Side-chain replacements in a nanobody against a DUF1488 family protein

The target is a DUF1488 family protein from Caballeronia.

Target sequence: MHARISNPALKAPLPEPQVSADQRTLTFVLPWRGESVTCVVARTALETYFWLAPNADNDRTLTVFRNGFDRIHAVAARKLLARPSKHLELDAVDFAKG

Starting nanobody, numbered sequentially along the chain: QVQLVESGGGLVQAGGSLRLSCAASGRTSSIKVMGWFRQAPGKERDIVAAIDVGDGYGYYADSVKGRFTISRDNAKNTVYLQMNSLKPEDTAVYYCNAGTIMSRREEDYDSWGQGTQVTVSS

Modelled complex:
């Protein structure tokens, strides 16, 4: 089930975030200036800056991501403003600057 | 606006316990995280613990795991920090905080209390 079905006047719901099979990354889709950017955030960023325990399972990883999303979005947006792309990687170093 | 009021600090001997409380009031419906930072003399503010307001899951700095427990009274917008097995190194001003982003960065927390002193004597 989608996280929620939104108002039909809105665009189709974004795909749910997904933890990779090796659990080293989380992939999500960001609407950005009329387009969709595929973003990949490193698990190490979530562990270092967002309270993810090293042994956390996928459900906890998704919860941590959602609870930190406004900050993750801000970092992604900053990178996209500097260098537009349809694919973006977010590593721990990207969150160290703020 | 959200106001945060801490209580429960004081002087305690090493090995002892204290329970801190933080009551939130005002526009609390947007709060997604509440937590505690501390600042020892001459040091930067350090994270201690945070609680997800939605599911009650507690998160802890490594230095306090197993000794401190964060909890929330769902009806009262109040969080508690139960501090057991206290050490002189726990001496600090403890600040309650609240925000909309669950993070380890102090800059991501929108509201802060005035702080309550905890002193652990040897």
């Amino acid at each position: 089930m989608h996280a929620r079905i939104s108002n039909p006047a809105l665009k189709a719901p974004l795909p749910e975030p997904q933890v990779s099979a090796d659990q080293r990354t989380l992939t999500f889709v960001l609407p950005w200036r009329g387009e969709s950017v595929t973003c990949v955030v490193a698990r190490t960023a979530l562990e270092t800056y967002f309270w993810l325990a090293p042994n956390a399972d996928n459900d906890r990883t998704l919860t941590v991501f959602r609870n930190g999303f406004d900050r993750i979005h801000a970092v992604a947006a900053r990178k996209l403003l500097a260098r537009p792309s349809k694919h973006l990687e977010l590593d721990a170093v990207d969150f160290a600057k703020g | 606006q959200v106001q945060l009021v801490e209580s429960g600090g004081g002087l305690v001997q090493a090995g002892g316990s204290l329970r801190l409380s933080c009551a939130a009031s005002g526009r609390t419906s947007s709060i997604k995280v509440m937590g505690w930072f501390r600042q020892a003399p001459g040091k930067e503010r350090d994270i201690v613990a945070a609680i997800d307001v939605g599911d009650g899951y507690g998160y802890y700095a490594d230095s306090v795991k197993g000794r401190f427990t964060i909890s929330r009274d769902n009806a009262k917008n109040t969080v508690y920090l139960q501090m057991n097995s206290l050490k002189p190194e726990d001496t600090a001003v403890y600040y309650c905080n609240a925000g909309t982003i669950m993070s380890r960065r102090e800059e991501d927390y929108d509201s802060w209390g005035q702080g309550t002193q905890v002193t652990v004597s040897s």

All structures and binding changes described here come from computation, and none has been measured.

What does M102I do to the starting design? The binder's M102, in CDR3, rests against target N67, and their backbones share a hydrogen bond. The replacement is predicted to strengthen binding greatly, and this variant becomes the running best. I102 still touches N67, although the backbone bond goes, as does a hydrogen bond from binder D52 to N67. Binder R104 gains one to the backbone of target T48. Isoleucine branches close to the backbone and may steady the loop.

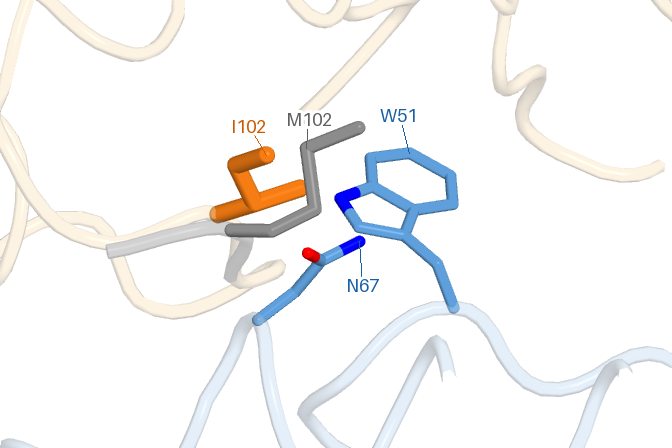
M102I near target W51 and N67, with the old side chain in gray, the new one in orange and target residues in blue. Here and below, any dashes link polar atoms that lie close in one sampled model; a bond that most other predictions lack is treated as absent in the text.

How does Y57R fare? In the binder's CDR2, Y57 lies against target R60. The variant scores far below the running best. R57 finds no lasting contact, and the binder shifts, gaining contacts with target W51 and Y49 while losing others with R60, N67 and D70. A positive charge is probably a poor substitute for an aromatic ring beside an arginine.

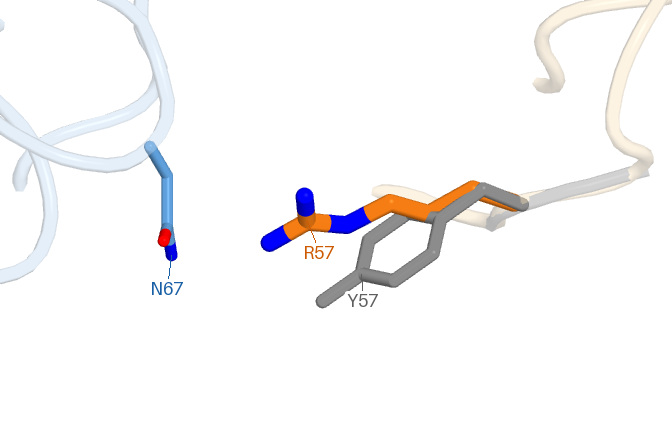
Y57R with target N67, the old binder laid onto the new pose.

What about Y57S, which puts a small, neutral side chain where the ring meets target R60? It is predicted to bind much worse, and no reliable placement on the target emerges. Serine has a hydroxyl but no ring, which suggests that losing the ring is costly even without added charge.

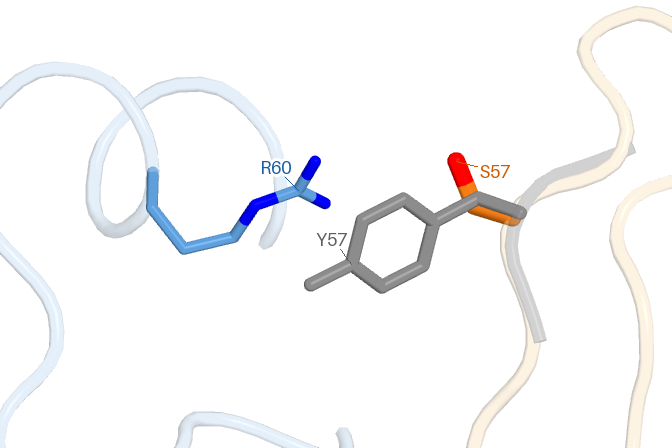
Y57S with target R60, the variant laid onto the earlier design's pose.

What happens with S103A? The binder's S103, in CDR3, sits against target F50 and makes a backbone hydrogen bond with target W51. The replacement is predicted to weaken binding sharply, leaving the binder's position uncertain. Only a hydroxyl is removed, so that group may support the local loop shape or hydrogen bonding.

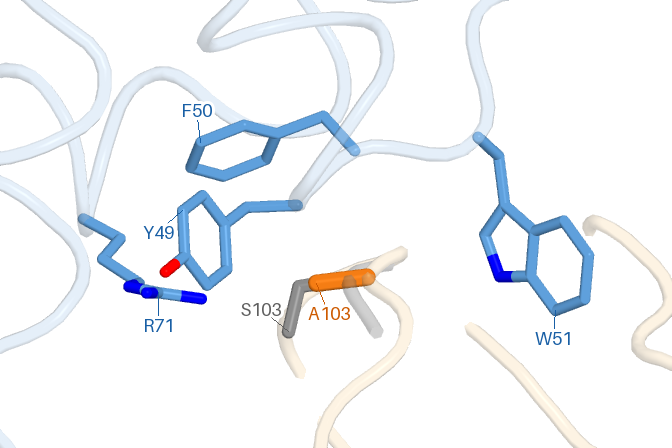
S103A beside target Y49, F50, W51 and R71.

And S103N, a different polar replacement for the serine next to target F50 and W51? This variant also scores far below the running best, with no dependable model of the complex. Polarity alone seems insufficient: taken with the alanine result, this suggests that the site needs both serine's small size and its hydroxyl.

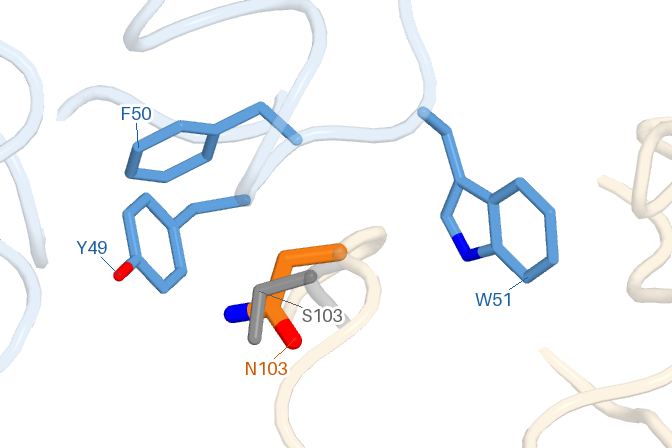
S103N beside target Y49, F50 and W51.

What is the effect of Y59P? This CDR2 tyrosine leans on target W51 and hydrogen-bonds to target R60. The variant is predicted to bind far worse and cannot be placed with confidence. Proline offers neither the aromatic surface nor the hydroxyl, and it may also distort the binder's backbone.

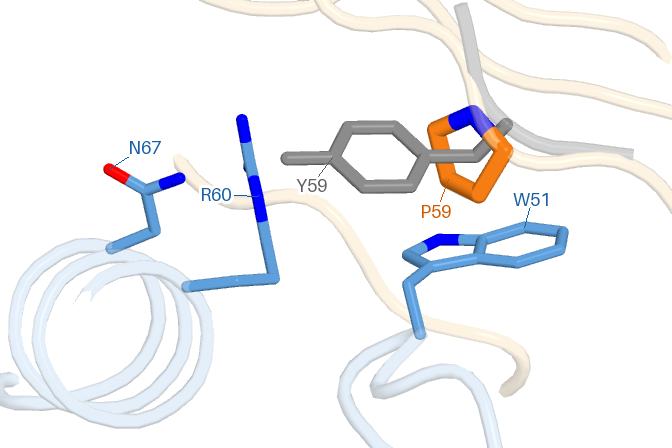
Y59P with target W51, R60 and N67, the variant laid onto the earlier design's pose.

How does Y57T compare, with a short, branched residue replacing the tyrosine against target R60? It scores far below the running best. T57 has no stable partner, and the binder moves, picking up contacts with target W51 and Y49. Meanwhile, binder A50, Y59 and I101 lose interactions with target W51, R60 and D70, respectively. The ring at 57 therefore seems to help position the whole binder.

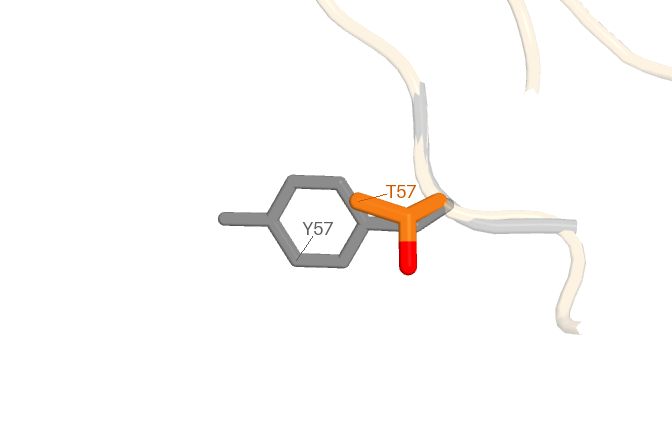
Y57T, the old binder laid onto the new pose, with no target residue near enough to draw.

What if Y57H presents a different ring to target R60? The replacement is predicted to weaken binding, though less severely than the others at this position, so Y57 stays. H57 keeps the contact with R60 and adds a hydrogen bond to it. A flat ring appears to suit the arginine's flat guanidinium group, with tyrosine's larger face probably worth more than the new bond.

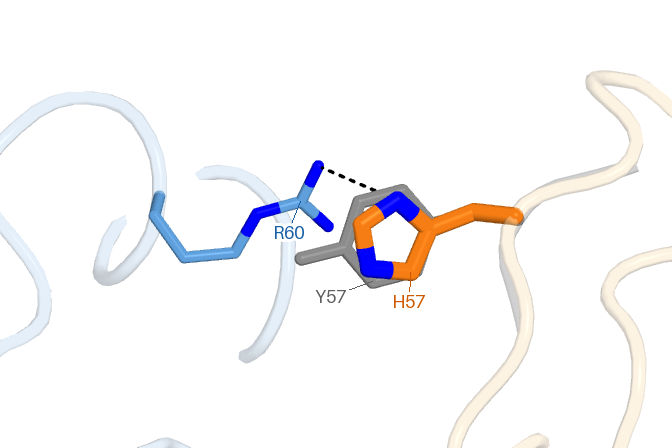
Y57H beside target R60.

What does R105L change? The binder's R105, in CDR3, touches target Y49, hydrogen-bonds to the backbone of target F95 and lies near the positive charge of target R71. The variant is predicted to bind much better and becomes the running best, now carrying M102I/R105L. L105 nestles against both Y49 and R71. Binder E107 gains contact and a salt bridge with R71, and binder I101 regains its starting contact with target G68. The likely explanation is that leucine removes charge repulsion while supplying a well-fitting nonpolar surface.

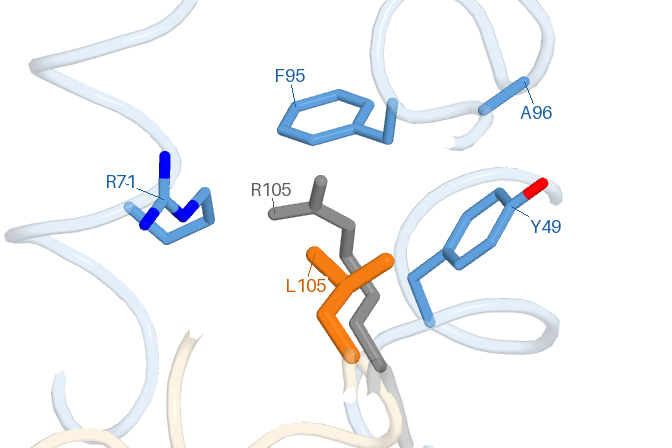
R105L among target Y49, R71, F95 and A96.

What about R104I, one position earlier in CDR3? Binder R104 lies along target Y49 and W51, with a hydrogen bond between its backbone and that of Y49. The variant scores far below the running best. I104 keeps all of these interactions, so the contacts do not explain the drop.

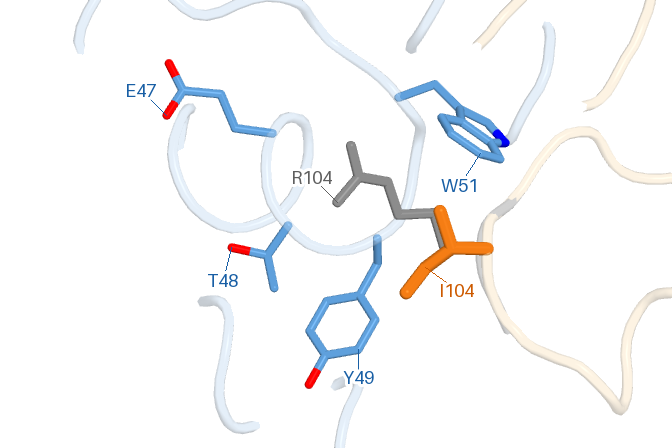
R104I beside target E47, T48, Y49 and W51.

How does I102Y fare, with an aromatic side chain replacing the isoleucine against target N67? It is predicted to weaken binding greatly. Y102 reaches target F50, W51, V64 and N67, hydrogen-bonds to target R60 and restores the backbone bond with N67. Binder D52 also gains a salt bridge with R60 and a hydrogen bond to N67. However, binder Y59 loses its hydrogen bond to R60, and binder D108 no longer packs against target R71. The bulky ring may disturb interactions that matter more than those it adds.

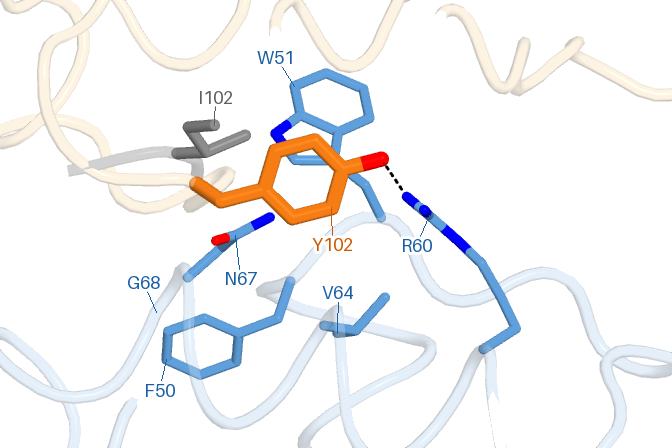
I102Y among target F50, W51, R60, V64, N67 and G68.

And I102L, which swaps the isoleucine touching target N67 for its isomer? This variant is predicted to bind worse, and I102 is kept. L102 touches N67 too, so the contacts offer no explanation. Isoleucine outscores methionine, tyrosine and leucine here and is the only one of them branched at the beta carbon, which fits a role in shaping the loop.

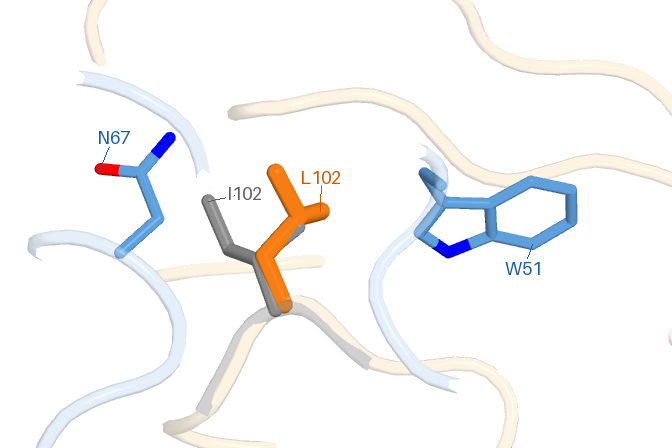
I102L near target W51 and N67.

What follows from L105S? Binder L105 rests against target Y49 and R71. The variant scores far below the running best. S105 only grazes Y49, and packing is lost between binder I101 and target G68 and between binder D108 and target R71. Serine is uncharged like leucine, so leucine's advantage over it probably comes from nonpolar bulk.

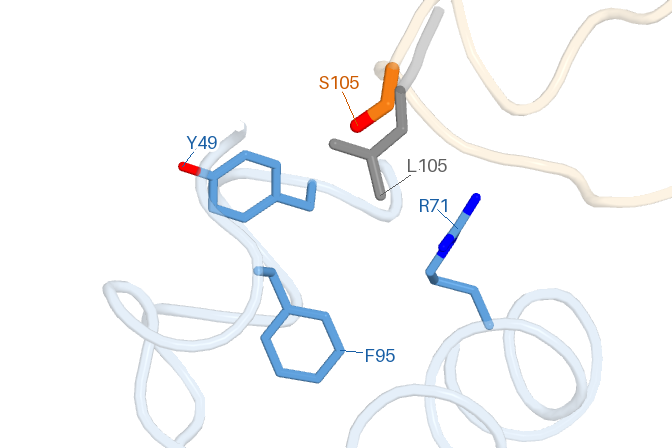
L105S beside target Y49, R71 and F95.

What does D108E do? In CDR3, binder D108 sits against target R71 and forms a salt bridge with it. The replacement is predicted to weaken binding by a wide margin, and the arrangement of the complex becomes uncertain. Glutamate keeps the charge but is one carbon longer, suggesting that this pairing depends on precise reach.

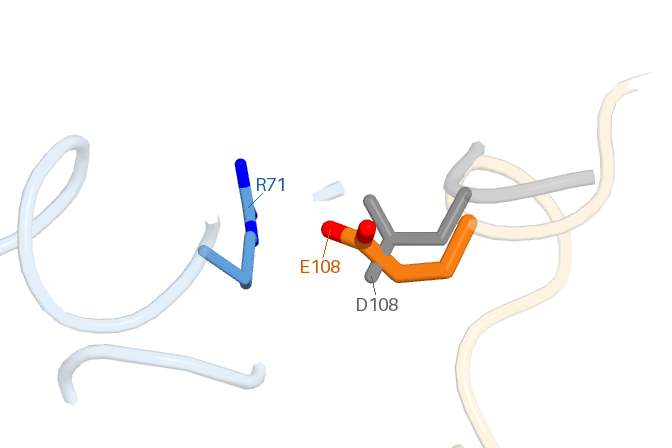
D108E beside target R71.

How does I101F compare? The binder's I101, also in CDR3, covers target G68, D70 and R71, a helical patch. The variant is predicted to bind much worse, with no trustworthy fit to the target. The rigid phenyl ring may be too large for the space against this helix.

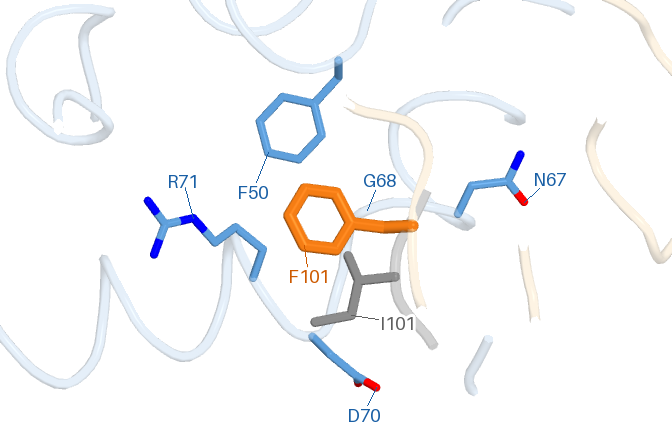
I101F near target F50, N67, G68, D70 and R71.

What about I101L, which keeps the size of the side chain over target G68, D70 and R71 but moves its branch? It scores below the running best, by less than I101F does. L101 still meets D70 and R71 but loses G68. Glycine leaves the helix backbone exposed, and isoleucine's shape seems to fit that surface more closely.

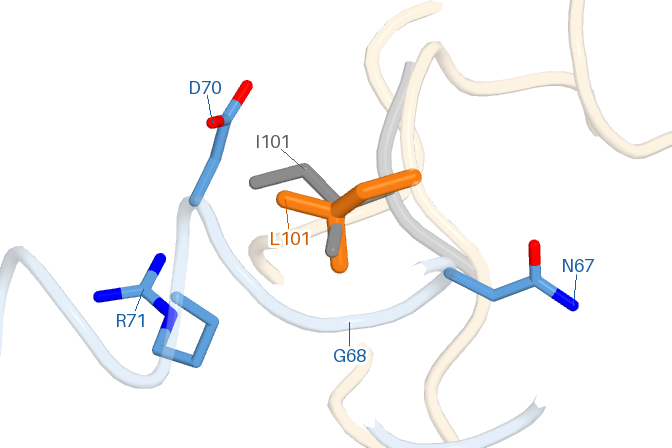
I101L near target N67, G68, D70 and R71.

The best design overall is M102I/R105L. It is predicted to bind far better than the starting nanobody, and its interface is modelled with confidence.

Its sequence: QVQLVESGGGLVQAGGSLRLSCAASGRTSSIKVMGWFRQAPGKERDIVAAIDVGDGYGYYADSVKGRFTISRDNAKNTVYLQMNSLKPEDTAVYYCNAGTIISRLEEDYDSWGQGTQVTVSS

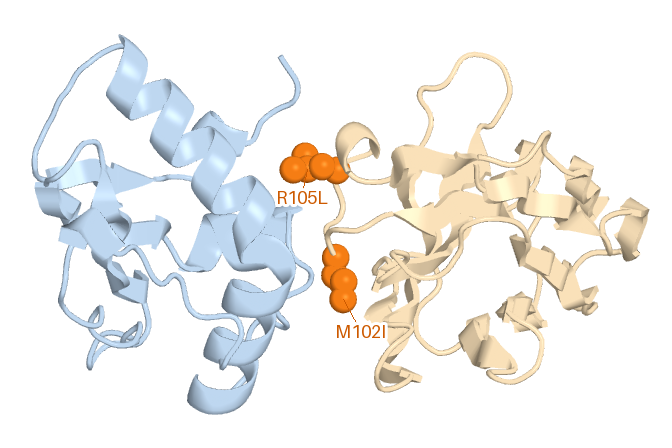
The whole final complex, with the target in pale blue, the binder in pale orange and the M102I/R105L side chains as orange spheres.

What, then, does this target want from a binder? The predictions favor a CDR3 with closely fitted nonpolar side chains: isoleucine at 101 over target G68, D70 and R71, isoleucine at 102 against target N67, and leucine at 105 against target Y49 and R71. In the same loop they favor a small serine at 103 beside target F50 and W51, and arginine over isoleucine at 104. Target R71 pairs with the binder's acidic E107 and D108, and the shorter acid is preferred at 108.

In CDR2, the predictions favor tyrosines at 57 and 59, facing target R60 and, for 59, also W51. Binder I47 and A50 touch that tryptophan too, though no variant tests them. The changes to avoid, by these predictions, are a positive charge near target R71, loss of either CDR2 ring, an aromatic ring at 101 or 102, and a small polar residue at 105. Even conservative replacements can score lower here, and added contacts need not mean better predicted binding.